Side-chain swaps in a minibinder against the sigma factor SigV

The binder covered a mostly helical surface of SigV, an RNA polymerase sigma factor from Eubacteriales, where leucines and tyrosines formed a hydrophobic patch bordered by charged residues. All structures and binding outcomes here were computed, and none was checked by experiment.

Target sequence: MQENKTEYLVKKARRHDPDAFSQLIQLYKKDMYRVALAILVNDEDASDAIQDTILACWEKIHSLRQVEYFKTWMTRILINKCYDIRRNRELTTSLVEYEEPAREDNYNLELKEALSALNEKYRIILTLFYSEGYHIDEIAKILKLSPNTVKTRLRRGKEKLAKDYYYNENERGK

Starting binder, 63 residues: MKTFREIFEEILSRAREFQREHGADRDEIREFVEEAAEENLDDKSPPDEYFLVLMVEVLLELQ

Modelled complex:
Amino acid sequence: MQENKTEYLVKKARRHDPDAFSQLIQLYKKDMYRVALAILVNDEDASDAIQDTILACWEKIHSLRQVEYFKTWMTRILINKCYDIRRNRELTTSLVEYEEPAREDNYNLELKEALSALNEKYRIILTLFYSEGYHIDEIAKILKLSPNTVKTRLRRGKEKLAKDYYYNENERGK
Amino acid sequence: MKTFREIFEEILSRAREFQREHGADRDEIREFVEEAAEENLDDKSPPDEYFLVLMVEVLLELQ
């Protein structure tokens, strides 16, 4: 019998082993940040979503039937938490805005602005496909979309992001 | 001393060459780009790595 480290940790975490659960979370911390940033963009909101997800996973991991689906199962919980936060942001937008000093690399800001300006429905699909390596069918299940909608959004998201990048590059050259 | 733009364009160029020479699949390309980003970015901020790696992969597939 051959098990990878993740399956071993999930089996122990399902029995509420706190050390195994902690190790399991550490293995996926980077993945969680990528997904949360795709929906929320804001670092503080992403951190809040991740904390909520960790708690929910701890409470629900005993109900995970197939250990090999842990990453997808956790990712669905995280996405739900992210959209909860996003929804509350839209309903309770702060009236106070702070001007941040931004004397950093302007080119880094251009890439961040291009991604932030992209509608989140495209950003999350691009992230799940390219950064997290999910297949189209998996993304469809995670987001509760048809595979054709995923394919269309993937294509359109790529086109929009590349168009913005090449437009800005041409403006700098002039 | 390299700017962020110079790092990004160098990684994009290296990733294109890697893809041509090895016929690498998406997972292999992602691992290559992530490793190259980590070698060149001295920033521990996840947003900078996330933006760079995602943009390289998107632009690579469109070319």

The binder's third helix lay along the patch, with its first and second helices reaching the edges.

1. Valine in place of Phe8, with glutamine in place of Leu59, left a weaker predicted binder. Phe8 in the first helix had rested on target Leu111 and Tyr165, and Leu59 in the third on target Ala162, Tyr165 and Tyr166. The mutant could not be placed reliably, so lost hydrophobic cover was only a plausible cause.

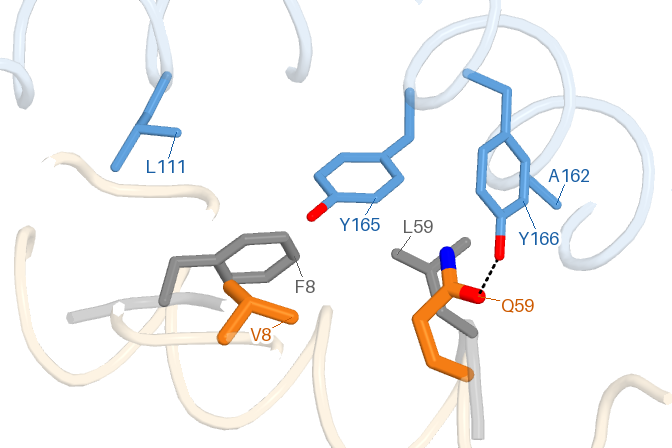
Valine in place of Phe8 and glutamine in place of Leu59, old side chains gray and new orange, with target Leu111, Ala162, Tyr165 and Tyr166 in blue. Only one of the repeated predictions is pictured each time, with dashes for its possible hydrogen bonds; a bond that most other predictions lack is treated as absent in the text.

2. With alanine in place of Ser13 and tyrosine in place of Glu34, binding was expected to stay level with the start. Position 13 made no lasting contact either way. On the second helix, Tyr34 traded a salt bridge with target Arg34 for packing and hydrogen bonding to it, plus a hydrogen bond to the target's Ser131 backbone, perhaps an even exchange.

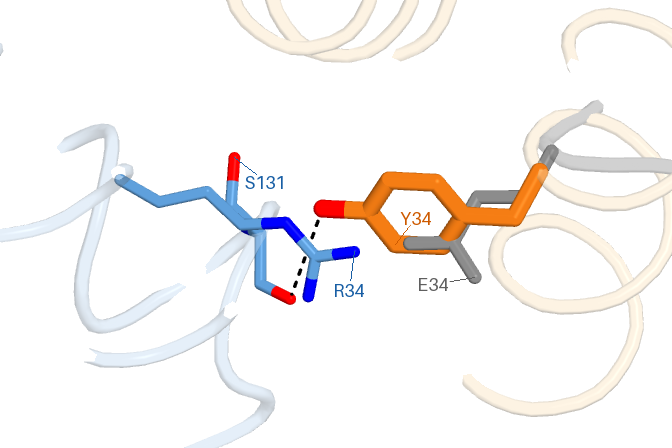
Tyrosine in place of Glu34, beside target Arg34 and Ser131.

3. Predicted affinity for glutamine in place of Glu34 and glycine in place of Gln63 was essentially unaltered. Gln34 gave up the salt bridge for a hydrogen bond to the target's Ser131 backbone, and the terminal Gly63 only grazed target Tyr166, Gln63's hydrogen-bond partner. Neither original interaction seemed essential.

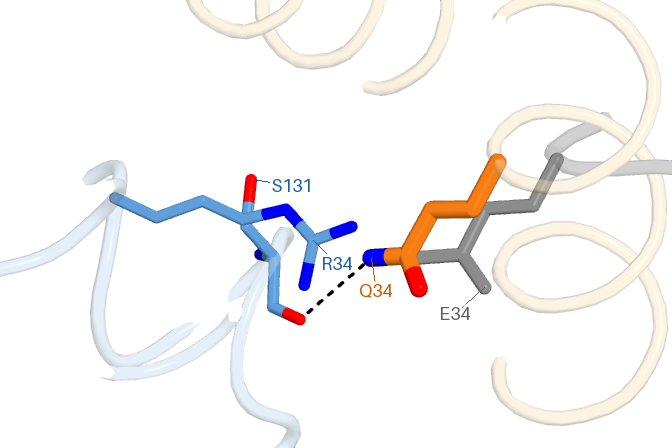
Glutamine in place of Glu34, beside target Arg34 and Ser131.

4. Phenylalanine in place of Val58, with leucine in place of Gln63, left a far weaker predicted binder than the start. Val58 had nestled among target Tyr130, Lys158 and Leu161. No dependable binding mode emerged, but since position 63 had tolerated losing its hydrogen bond, an oversized ring at 58 was the likelier problem.

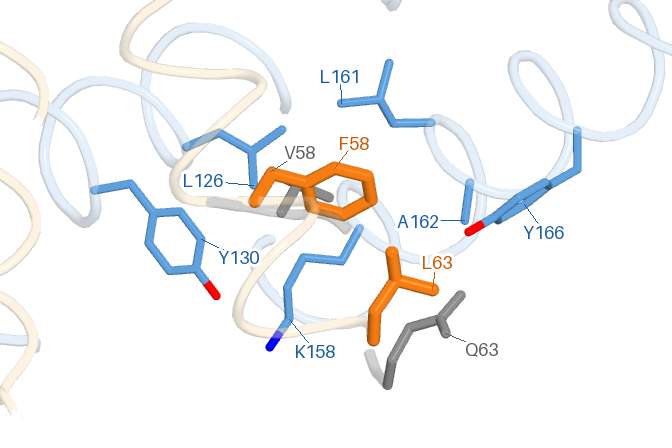
Phenylalanine in place of Val58 and leucine in place of Gln63, with target Tyr130, Lys158, Leu161 and Tyr166.

5. With phenylalanine in place of Glu34 and valine in place of Phe51, binding was expected to increase. Phe34 lost the salt bridge but lay against target Arg34 and Ser131. Val51 kept the old ring's contacts with target Lys112 and Leu115 and added Leu111, suggesting that a compact side chain fitted well. Either swap could have been responsible, and both went into the best design so far.

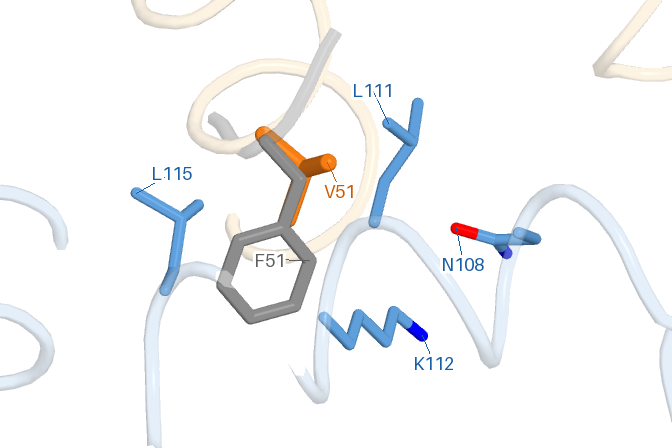
Valine in place of Phe51, with target Leu111, Lys112 and Leu115.

6. Predicted affinity for leucine in place of Met55 was compromised. From the middle of the third helix, methionine had reached target Leu111, Leu115, Leu161 and Tyr165, whereas leucine reached only Leu111 and Leu161. The longer, unbranched chain probably filled this hollow better.

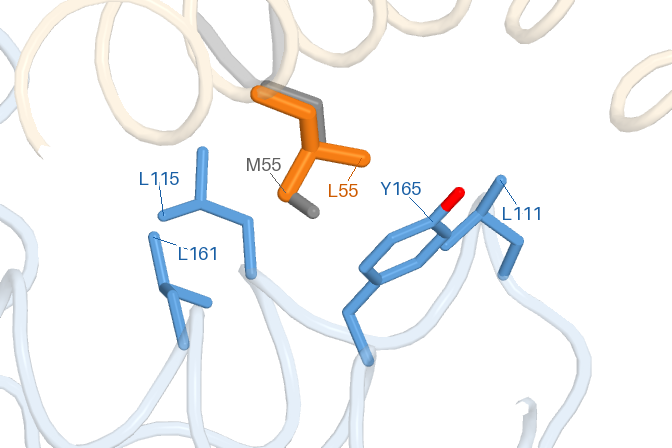
Leucine in place of Met55, among target Leu111, Leu115, Leu161 and Tyr165.

7. Tyrosine in place of Phe34, with histidine in place of Leu54, left a much weaker predicted binder that could not be positioned with confidence. Leu54 had sat against target Leu115, Leu126 and Tyr130. Tyrosine at 34 had been tolerated in mutant 2, so suspicion fell on burying a polar imidazole in that greasy site.

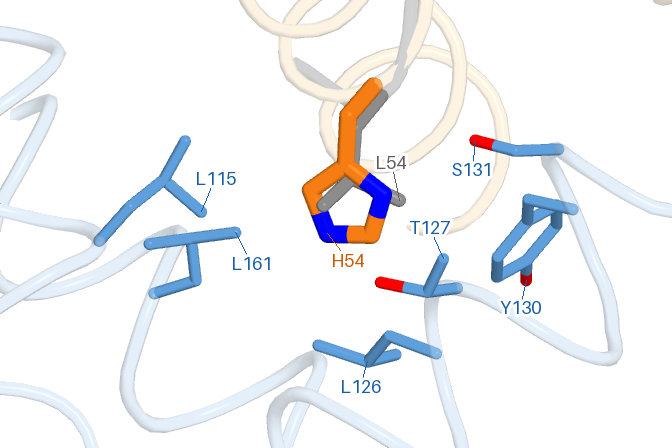
Histidine in place of Leu54, overlaid on the earlier design's pose, with target Leu115, Leu126 and Tyr130.

8. With lysine in place of Arg30 and glutamate in place of Met55, binding was expected to fall sharply. Arg30 had touched target Ser131 and Gly133, but the mutant gave no trustworthy complex for comparison. Lysine preserved the charge, so the cost of stripping water from a carboxylate in methionine's hollow seemed the better explanation.

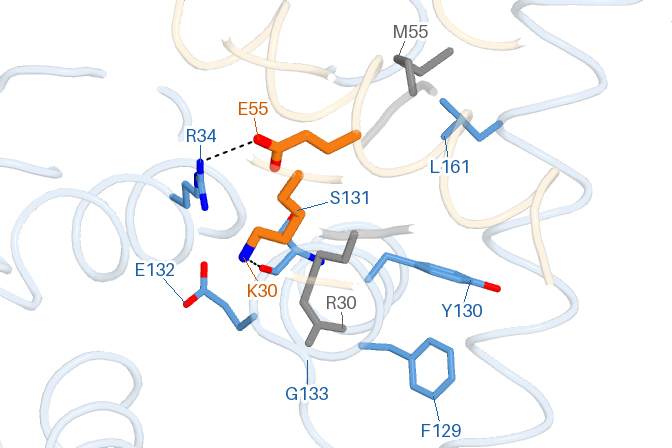
Lysine in place of Arg30 and glutamate in place of Met55, with target Ser131, Gly133 and Leu161.

9. Predicted affinity for aspartate in place of Glu61 was improved. Near the end of the third helix, both acids touched and hydrogen-bonded to target Tyr130 and paired with target Lys158, so the contacts did not explain the gain. A shorter chain may have had less freedom to lose. Asp61 was carried forward.

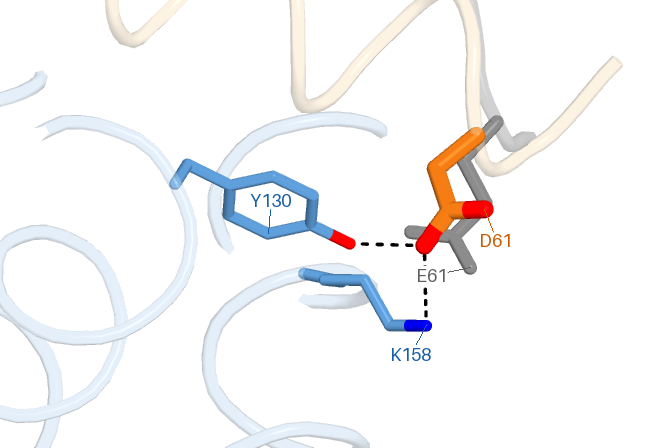
Aspartate in place of Glu61, with target Tyr130 and Lys158.

10. Glutamate in place of Pro47, with arginine in place of Leu59, left a stronger predicted binder. Pro47, early in the third helix, had only brushed target Leu37 and Asp43. Glu47 settled on Leu37 and formed a salt bridge with target Lys112, possibly outweighing repulsion from Asp43. Arg59 kept contact with target Tyr166 but lost Tyr165. Both swaps joined the best design so far, their separate effects unknown.

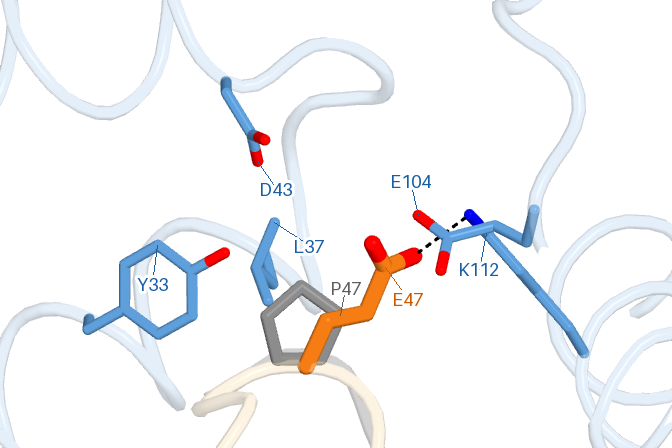
Glutamate in place of Pro47, with target Leu37, Asp43 and Lys112.

11. With phenylalanine in place of Asp48, binding was expected to drop steeply. A hydrogen bond to target Asn108 gave way to ring contacts with target Tyr107 and Leu111, while binder Phe4 lost its hold on Tyr107 and Asn108. The new ring may have crowded its neighbour at a site better suited to a small polar group.

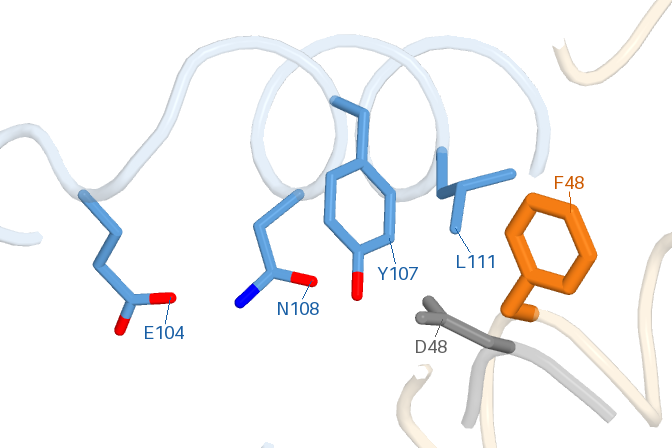
Phenylalanine in place of Asp48, with target Tyr107, Asn108 and Leu111.

12. Predicted affinity for tryptophan in place of Glu47 and methionine in place of Asp48 was severely compromised. Trp47 still touched target Leu37 and Lys112 but could not form the salt bridge, and Met48 found no stable partner. Removing both acids near that lysine was a plausible cause.

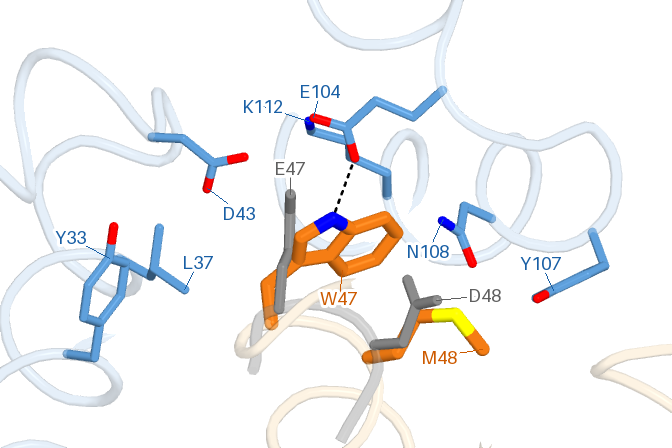
Tryptophan in place of Glu47 and methionine in place of Asp48, with target Leu37, Asn108 and Lys112.

13. Valine in place of Arg30, with lysine in place of Glu57, left a far weaker predicted binder. Val30 fell short of target Ser131 and Gly133, while Lys57 stayed on target Tyr130 and added a hydrogen bond to its backbone. Binder Arg26 also lost its bonds to the target backbone at Phe129 and Tyr134, suggesting that this edge had loosened.

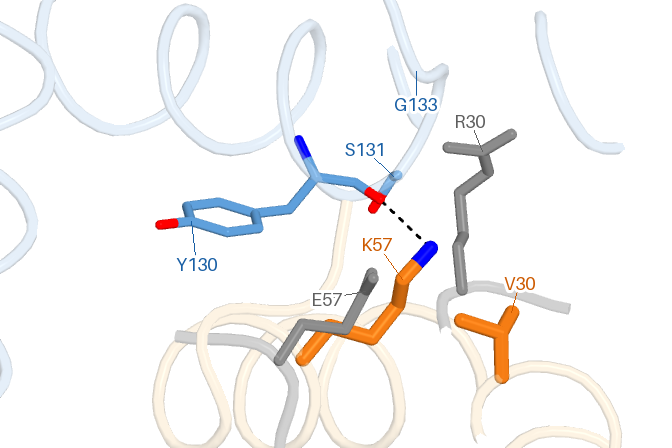
Valine in place of Arg30 and lysine in place of Glu57, with target Tyr130, Ser131 and Gly133.

14. With phenylalanine in place of Leu41 and glutamate in place of Leu62, binding was expected to decrease. Neither residue at 41 engaged the target consistently. Leu62 had covered target Lys158, Ala162 and Tyr166, whereas glutamate offered only a hydrogen bond to Tyr166, probably a poor return for the lost packing.

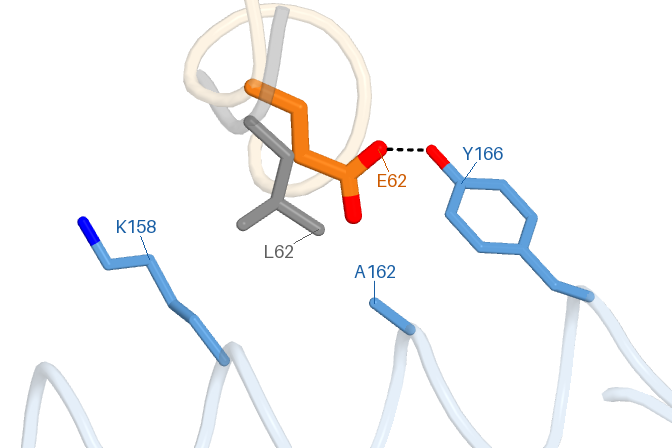
Glutamate in place of Leu62, with target Lys158, Ala162 and Tyr166.

15. Predicted affinity for leucine in place of Phe4 and glycine in place of Asp42 was improved. Leu4 stayed on target Leu111 and exchanged Tyr107 and Asn108 for Lys112, while binder Phe8 regained target Tyr165. Loop position 42 had no steady partner but might have acted through backbone flexibility. Binder Asp48 lost its bond to Asn108, so that bond alone seemed unlikely to explain mutant 11. Both swaps were kept.

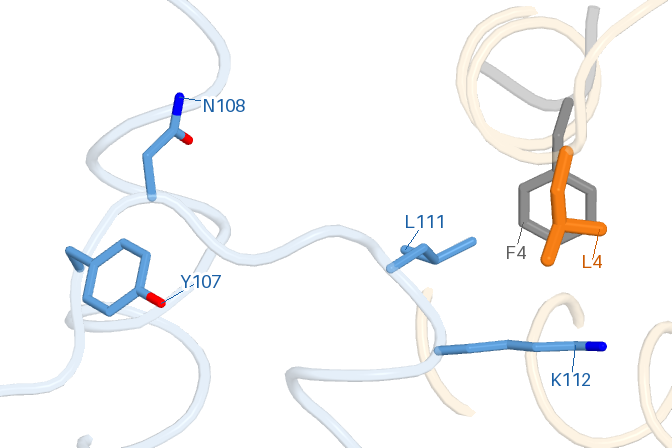
Leucine in place of Phe4, with target Tyr107, Asn108, Leu111 and Lys112.

16. Leucine in place of Arg26, with tyrosine in place of Glu47, left a weaker predicted binder. Leucine could not replace arginine's hydrogen bonds to the target backbone at Phe129 and Tyr134. Tyr47 lay against target Leu37, Val41 and Lys112 but lacked the salt bridge. Either polar loss could have mattered.

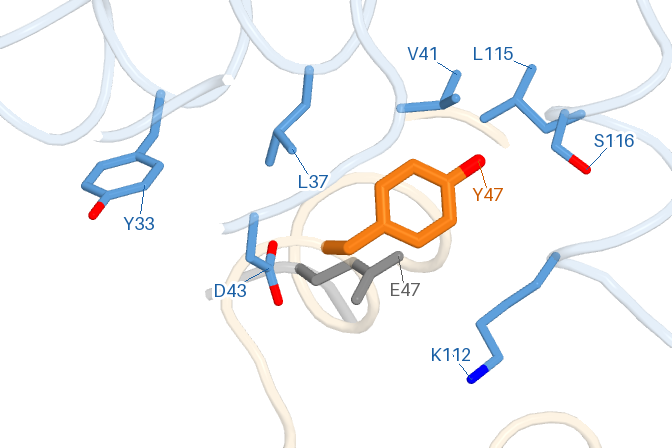
Tyrosine in place of Glu47, with target Leu37, Val41, Asp43 and Lys112.

The best design overall was mutant 15, predicted to bind far better than the start. It carried the swaps to Leu4, Phe34, Gly42, Glu47, Val51, Arg59 and Asp61.

Final binder: MKTLREIFEEILSRAREFQREHGADRDEIREFVFEAAEENLGDKSPEDEYVLVLMVEVRLDLQ

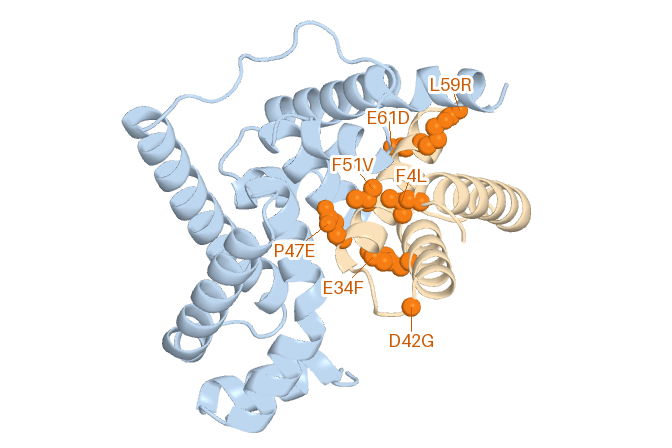
The final complex, with the target pale blue, the binder pale orange and side chains that differ from the start as orange spheres.

For this target, the predictions favored a third helix with closely fitting hydrophobic side chains: Val51, Leu54, Met55, Val58 and Leu62, flanked by Leu4 and Phe8 from the first helix. Binder Tyr50 hydrogen-bonded to target Thr127 but was never varied. Around the rim, they favored acids at 47 and 48 near target Lys112, aspartate at 61 for target Tyr130 and Lys158, and arginines at 26 and 30 along the target's Phe129 to Tyr134 stretch. They disfavored leucine at 55 and bulky hydrophobic groups at 48. On the less certain evidence of paired swaps, they also disfavored a ring at 58 and polar or charged groups at 54, 55 and 62.